Nanobody substitutions against a META domain-containing protein

The target is a META domain-containing protein from Wielerella bovis, possibly just one domain of it.

Target sequence: MKFLPLLCAALLCACTTSIPNQQNTIVNQQNAPSLPLAGKWQLAAFTGFSTQQIQQAQAYMDLSKMPDAHANMGCNQLIFQAKIIDATQIQFDNIASTLMACDEEMKLEQTFSQASHQGAWTYSLQNNRLILRHEMGVEMQFTP

The site combines helical residues (K107, Q110, T111, Q114, A115), strand residues (H134, G137, V138) and loops (T47–F49, H117–G119, E135, M136). The binder is a nanobody, numbered sequentially rather than by an antibody scheme.

Starting sequence: EVQLVESGGGLVQAGGSLRLSCVASGIGANLDNMAWYRQPPGNERDWVATILGYVEAYADSVKGRFTVSRDNAKNTLYLQMNSLEPEDTATYYCWDYNNKIWGQGTLVTVSS

Here is the predicted structure of the unmutated complex.
Amino acid sequence: MKFLPLLCAALLCACTTSIPNQQNTIVNQQNAPSLPLAGKWQLAAFTGFSTQQIQQAQAYMDLSKMPDAHANMGCNQLIFQAKIIDATQIQFDNIASTLMACDEEMKLEQTFSQASHQGAWTYSLQNNRLILRHEMGVEMQFTP
Amino acid sequence: EVQLVESGGGLVQAGGSLRLSCVASGIGANLDNMAWYRQPPGNERDWVATILGYVEAYADSVKGRFTVSRDNAKNTLYLQMNSLEPEDTATYYCWDYNNKIWGQGTLVTVSS
């Protein structure tokens, strides 16, 4: 007596039941690095600054033409290189600025520049937010 | 060359307070970009608090209990530790991000 149940079991309902892990992992890594970061990003949160300070700054970072990047965080125009180092790290090199003197509005760009000088940022994309974390405990959050 | 010397560690009861000091000296010493780390016995160094230019940042485990500050006239970085818990037991180090140098550490022991 030959049983022919082979087909459905061989098709690995296993792949359908237990494998979402592998597929999810592959999608995350293959589609993340450059395309999701490209764009103009509006600053929404920054460690040490109030929501009002951030809103008044009208701060943005433009990553549309990576590695060439620019930003304005309320005072000077910043021009720099944005380089993806690996799946989790981005580095901002050669930060140049205009030479305007501002009071409170310079604090955002100075903090960004000081942290970036100390090394790379860890980046992630969550719910259409770009999140940058630095080992010094500083975090920036951006929205499209 | 910059040198960092921590002090103020010791034995304290749970719920108590300590104030740690980190004195920076030498040519190029400044307190612009400084941090406190701690190393619990048998573990890696963990970040505790940072001063970075105009901002302060704290690890979640110490937020609301610890305060970092500095006195530039004395070239001294401080860590005020309140409501101490046994899990705060560690050797505490200051770190200079600009000069990339550690202090020698000061031991804090919190008894239950």
């Amino acid at each position: 007596m030959k049983f022919l149940p082979l087909l459905c079991a061989a098709l690995l309902c296993a792949c359908t039941t237990s494998i979402p892990n592998q597929q999810n992992t592959i999608v995350n890594q293959q589609n993340a690095p450059s395309l999701p970061l490209a764009g103009k990003w509006q600053l929404a949160a920054f460690t040490g600054f109030s929501t009002q300070q951030i809103q008044q700054a009208q701060a943005y970072m433009d990553l549309s033409k990576m590695p060439d990047a620019h930003a304005n965080m309320g005072c000077n125009q910043l021009i720099f290189q944005a380089k993806i180092i690996d799946a989790t790290q981005i580095q901002f090199d050669n930060i140049a600025s205009t030479l305007m003197a501002c009071d409170e509005e310079m604090k955002l760009e100075q903090t960004f520049s000081q942290a970036s000088h100390q090394g790379a940022w860890t980046y992630s994309l969550q719910n259409n937010r770009l999140i940058l974390r630095h080992e010094m405990g500083v975090e920036m959050q951006f929205t499209p | 060359e910059v040198q960092l010397v921590e002090s103020g560690g010791g034995l304290v009861q749970a719920g108590g307070s300590l104030r740690l000091s980190c004195v920076a000296s030498g040519i190029g010493a400044n307190l612009d970009n400084m941090a406190w780390y701690r190393q619990p016995p048998g573990n890696e160094r963990d970040w505790v608090a940072t001063i970075l230019g105009y901002v302060e940042a704290y690890a979640d485990s110490v937020k609301g209990r610890f305060t970092v500050s500095r006195d530039n006239a004395k070239n001294t970085l401080y860590l005020q530790m309140n409501s101490l818990e046994p899990e705060d037991t560690a050797t505490y180090y200051c770190w200079d991000y600009n000069n990339k140098i550690w202090g020698q550490g000061t031991l804090v022991t919190v008894s239950s």

Every structure and outcome here is a computed prediction, untested by experiment. Each step alters the reference, meaning the best design so far.

1. Q: The starting design has no reliable placement, so the contacts of binder G53, in CDR2, are unknown. Is G53→A a weaker or stronger predicted partner?
A: Stronger, it appears, and it becomes the reference. A53 only grazes target T111 and Q114, so the gain may come from alanine restricting a flexible loop.

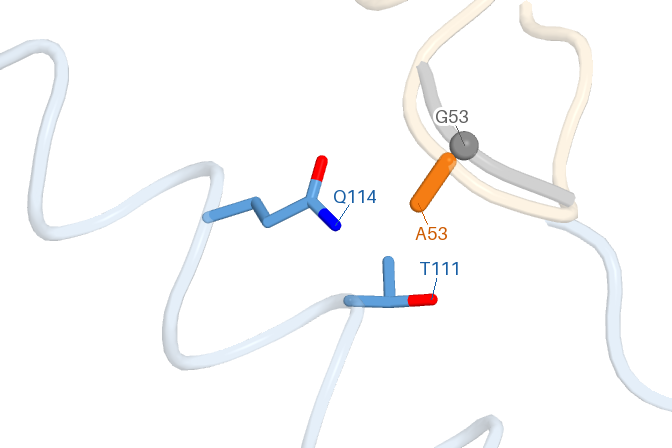
G53→A beside target T111 and Q114, with the old side chain gray, the new one orange and target residues blue. These views use one predicted model apiece and draw its polar contacts as dashes; the text goes by what most predictions agree on, which may be fewer bonds.

2. Q: Binder N33, in CDR1, rests against target M136. Does N33→K weaken or strengthen predicted binding?
A: It strengthens it greatly, and is kept. K33 lies against target Q118, while binder L52 leaves target Q114 and A115, and binder N98 loses its hydrogen bond to Q118. Lysine's reach may suit this polar edge, but the contacts do not explain so large a gain.

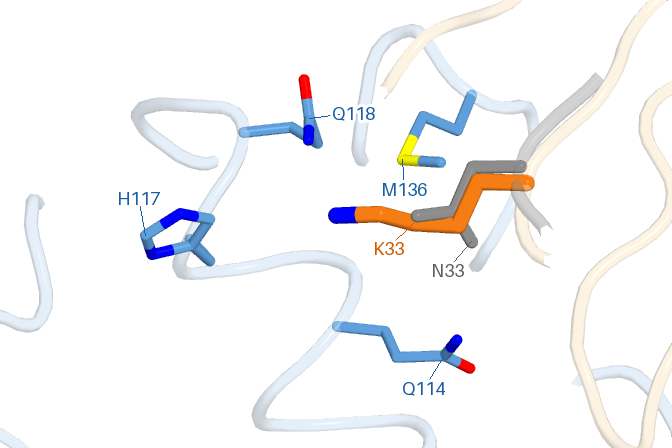
N33→K with target Q114, H117, Q118 and M136.

3. Q: Binder T50, in CDR2, touches target M136 and hydrogen-bonds to its backbone. How does T50→Y affect the modelled bound state?
A: It is severely destabilised, so T50 stays. No trustworthy placement emerges; a ring probably cannot fit so close to the target's backbone.

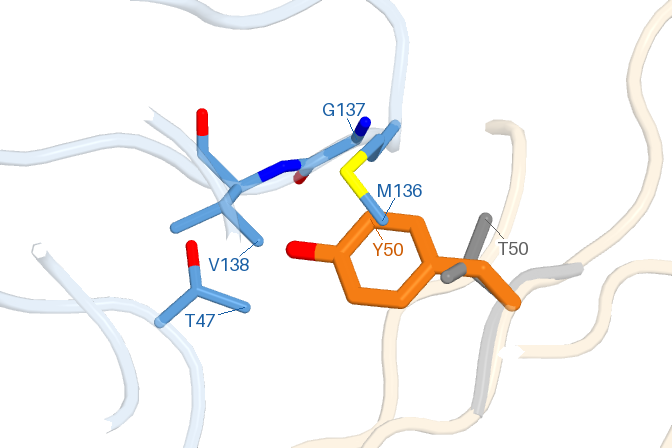
T50→Y laid onto the earlier design's pose, with target T47, M136, G137 and V138.

4. Q: Binder Y54, in CDR2, lies against target K107 and Q110, hydrogen-bonding to the latter. Is Y54→E predicted to hold on as well?
A: No, far less well, and it is dropped. The binder cannot be positioned with confidence. Glutamate might seem a natural partner for K107, but its charge apparently cannot replace tyrosine's broad surface.

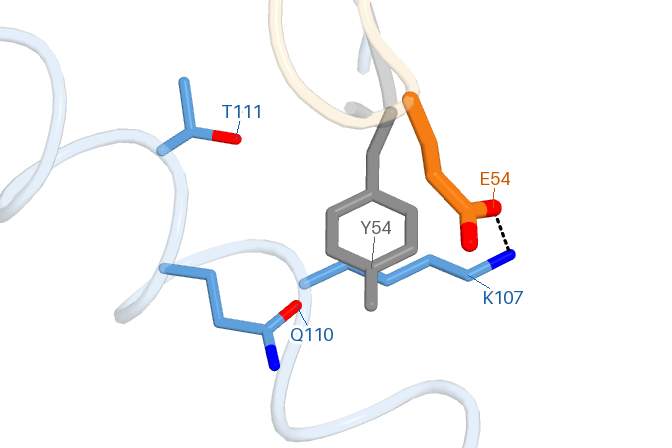
Y54→E with target K107, Q110 and T111.

5. Q: Binder T50 still meets the side chain and backbone of target M136. Is predicted binding preserved with T50→S?
A: Preserved and improved, giving a new reference. Serine keeps both interactions, and binder K33 now touches M136 and hydrogen-bonds to the backbone of target Q114 and H117. Shedding a methyl group may let the surfaces settle together.

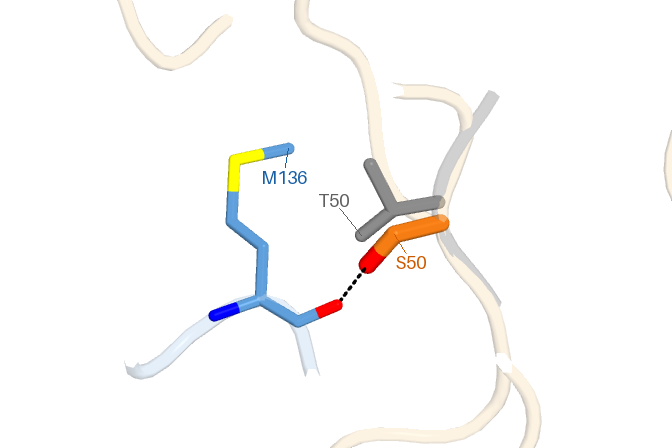
T50→S beside target M136.

6. Q: Binder Y97, in CDR3, covers target H134, E135 and M136 and hydrogen-bonds to E135. Is Y97→F a weaker or stronger predicted partner?
A: Apparently neither, so Y97 stays. Phenylalanine covers the same residues without the hydrogen bond, suggesting the hydroxyl is dispensable.

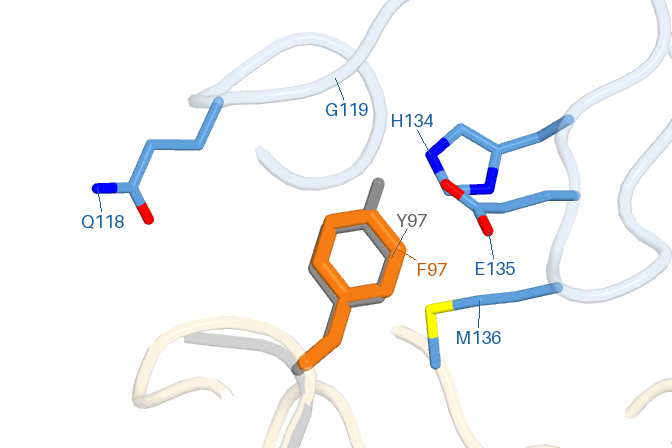
Y97→F with target Q118, G119, H134, E135 and M136.

7. Q: Binder Y97 offers that same target patch both a ring and a hydrogen bond. Does Y97→N weaken or strengthen predicted binding?
A: Neither; it is steady, and the reference stands. Asparagine bonds to E135 and touches M136 but leaves H134, while binder K33 gains target A115. Either ring or hydrogen bond can seemingly go, though losing both is untested.

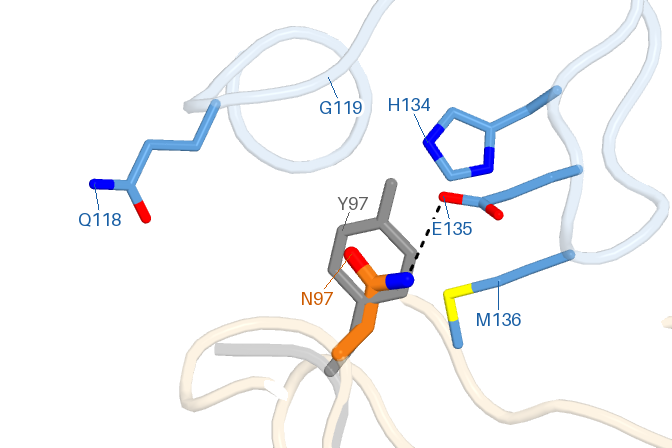
Y97→N with target Q118, G119, H134, E135 and M136.

8. Q: Binder Y54 leans on target K107 and Q110 and bonds to Q110. What does Y54→A do to the modelled bound state?
A: It destabilises it, and is set aside. Alanine touches only K107; binder L52 also loses target H134, and binder V55 loses target T47. Tyrosine probably helps seat the whole loop. Alanine costs less than glutamate, hinting that the acid brings its own penalty.

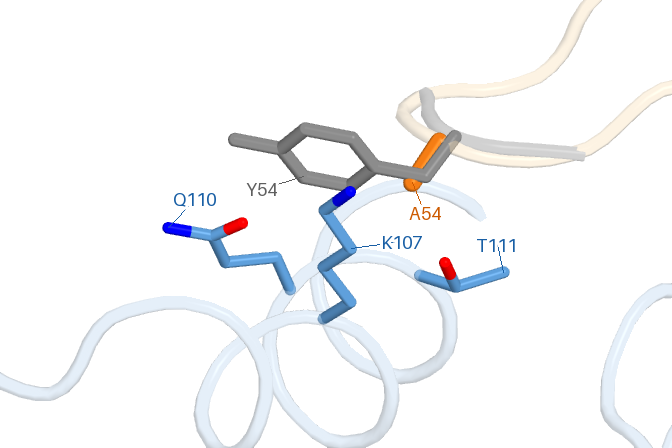
Y54→A with target K107, Q110 and T111.

9. Q: Binder N98, in CDR3, just brushes target H117 and Q118. Is N98→S expected to hold on as well?
A: Yes, about as well, and the reference is unchanged. Serine skims only Q118, so this position at the rim probably contributes little.

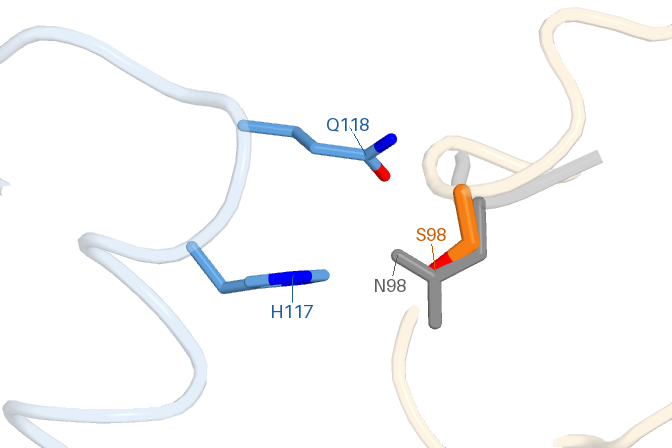
N98→S with target H117 and Q118.

10. Q: Binder L52, in CDR2, now nestles among target Q114, A115, H134, M136 and V138. Is predicted binding preserved with L52→Y?
A: No, it is sharply reduced, and L52 remains. The complex has no dependable arrangement. The hollow between helix and strand likely cannot take a large ring with a polar tip.

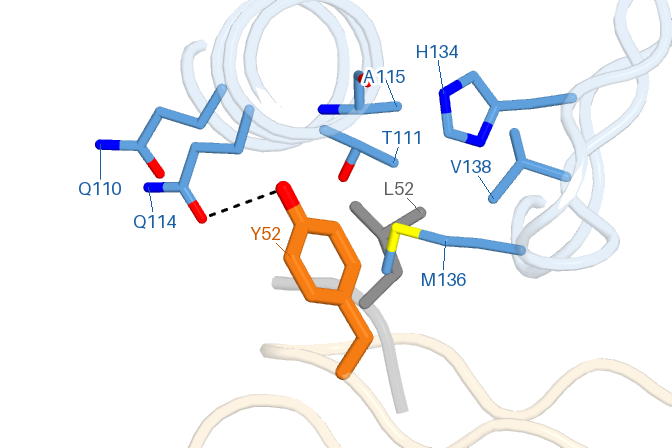
L52→Y with target Q110, T111, Q114, A115, H134, M136 and V138.

11. Q: Binder L52 fills that hollow, from target A115 across to H134 and V138. Is L52→V a weaker or stronger predicted partner?
A: Apparently neither, so leucine stays. Valine loses H134 but keeps the other neighbours, and binder K33 picks up A115. A smaller aliphatic group seems sufficient.

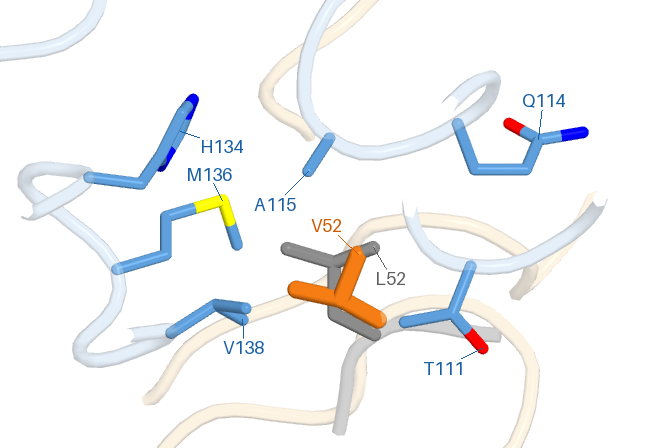
L52→V with target T111, Q114, A115, H134, M136 and V138.

12. Q: Binder S50 touches target M136 and bonds to its backbone. Does S50→N weaken or strengthen predicted binding?
A: It weakens it, and serine is retained. Asparagine keeps both interactions, but binder framework residue W47 loses target M136 and G137. Binder V55 trades target G48 for V138, and binder D32 meets target Q114. The extra bulk probably shifts the interface, fitting the order serine, threonine, asparagine, tyrosine from best to worst.

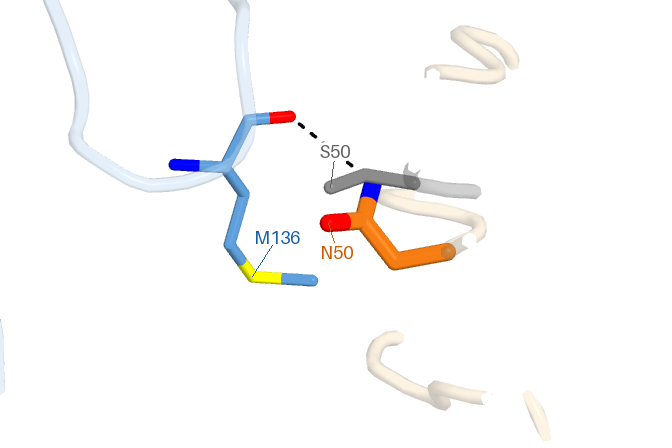
S50→N beside target M136.

13. Q: Binder L52 sits against target Q114, H134 and the nonpolar A115, M136 and V138. How does L52→R affect the modelled bound state?
A: It is heavily destabilised, and the reference stands. No credible binding mode appears, presumably because a long, charged side chain suits this largely hydrophobic hollow poorly.

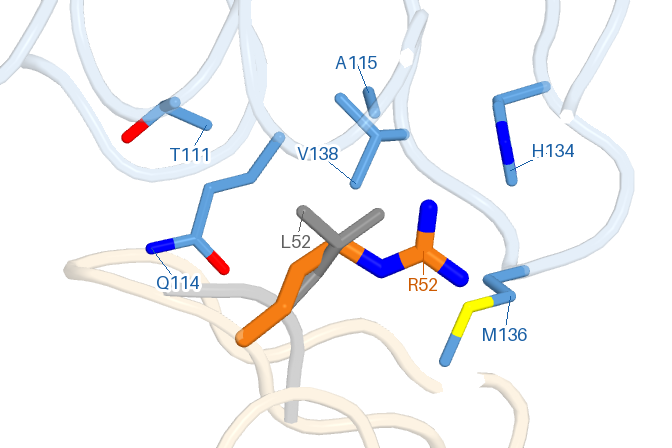
L52→R laid onto the earlier design's pose, with target T111, Q114, A115, H134, M136 and V138.

14. Q: Binder A35, in CDR1, makes only glancing contact with target M136. Is A35→W predicted to hold on as well?
A: No, far less well, so A35 stays. The binder's position becomes uncertain. Light contact need not mean spare room: tryptophan may crowd M136 or the nanobody's own side chains.

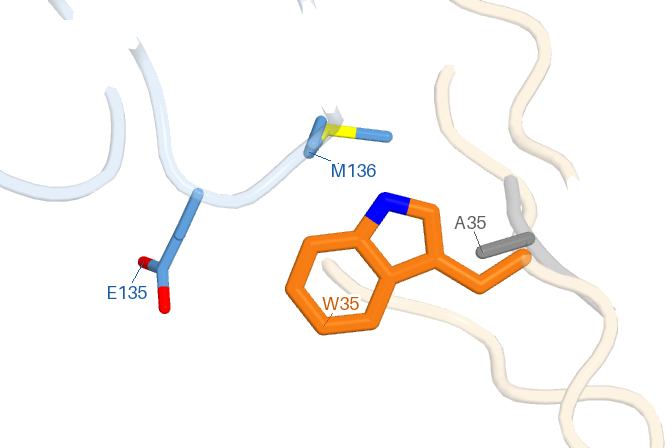
A35→W with target E135 and M136.

15. Q: Binder L52 contacts target Q114, A115, H134, M136 and V138. Is predicted binding preserved with L52→F?
A: No, it is reduced, and leucine is kept. Phenylalanine reaches the same residues, but hydrogen bonds from binder K33 to target H117 and binder Y97 to target E135 disappear. Target Q114 gains side-chain contact with binder K33 but loses binder A53. The ring probably displaces its neighbours, and tyrosine's poorer showing suggests a hydroxyl compounds the problem.

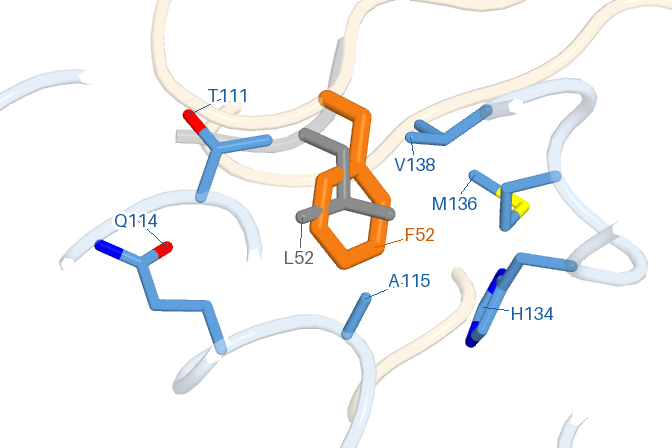
L52→F with target T111, Q114, A115, H134, M136 and V138.

16. Q: Binder V55, in CDR2, tucks against target T47, G48, F49 and T111. Is V55→Q a weaker or stronger predicted partner?
A: Much weaker, it appears, and valine stays. The variant finds no convincing placement. This niche probably prefers a compact hydrophobic group, though glutamine alone cannot separate length from polarity.

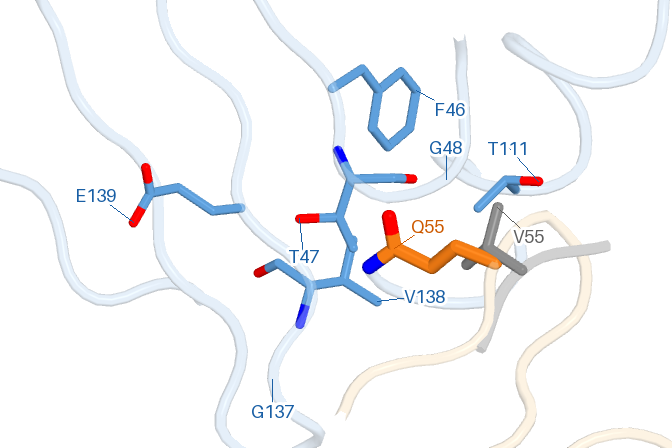
V55→Q laid onto the earlier design's pose, with target F46, T47, G48, T111, G137, V138 and E139.

The best design overall carries N33→K/T50→S/G53→A. It has a confidently modelled interface and is predicted to bind far better than the start.

Final sequence: EVQLVESGGGLVQAGGSLRLSCVASGIGANLDKMAWYRQPPGNERDWVASILAYVEAYADSVKGRFTVSRDNAKNTLYLQMNSLEPEDTATYYCWDYNNKIWGQGTLVTVSS

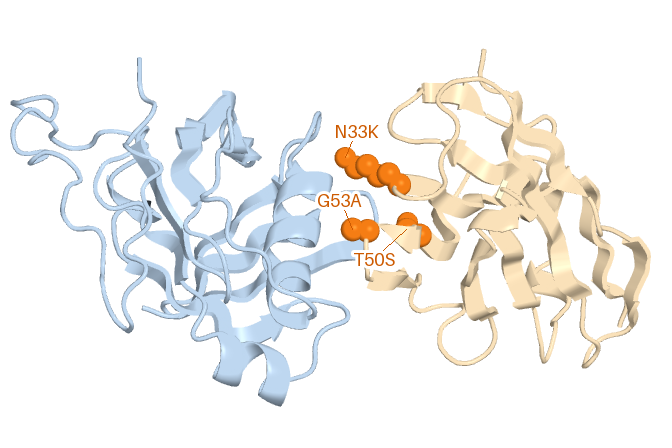
The final complex, with the target pale blue, the binder pale orange and side chains that differ from the start as orange spheres.

What does this target want? The predictions favor a closely fitting CDR2: a small serine at binder position 50 bonding to the backbone of target M136, leucine or valine at 52 in the hollow, alanine at 53 and tyrosine at 54 against the target helix, and valine at 55 beside target F49. They also favor lysine at binder 33, reaching the backbone of target Q114 and H117. Binder W47 and A57 meet target G137, but are untested. CDR3 looks more forgiving, accepting tyrosine, phenylalanine or asparagine at 97 and asparagine or serine at 98.

The binder changes to avoid, by these predictions, are tryptophan at 35, added bulk at 50, aromatic rings or arginine at 52, alanine or glutamate at 54, and glutamine at 55.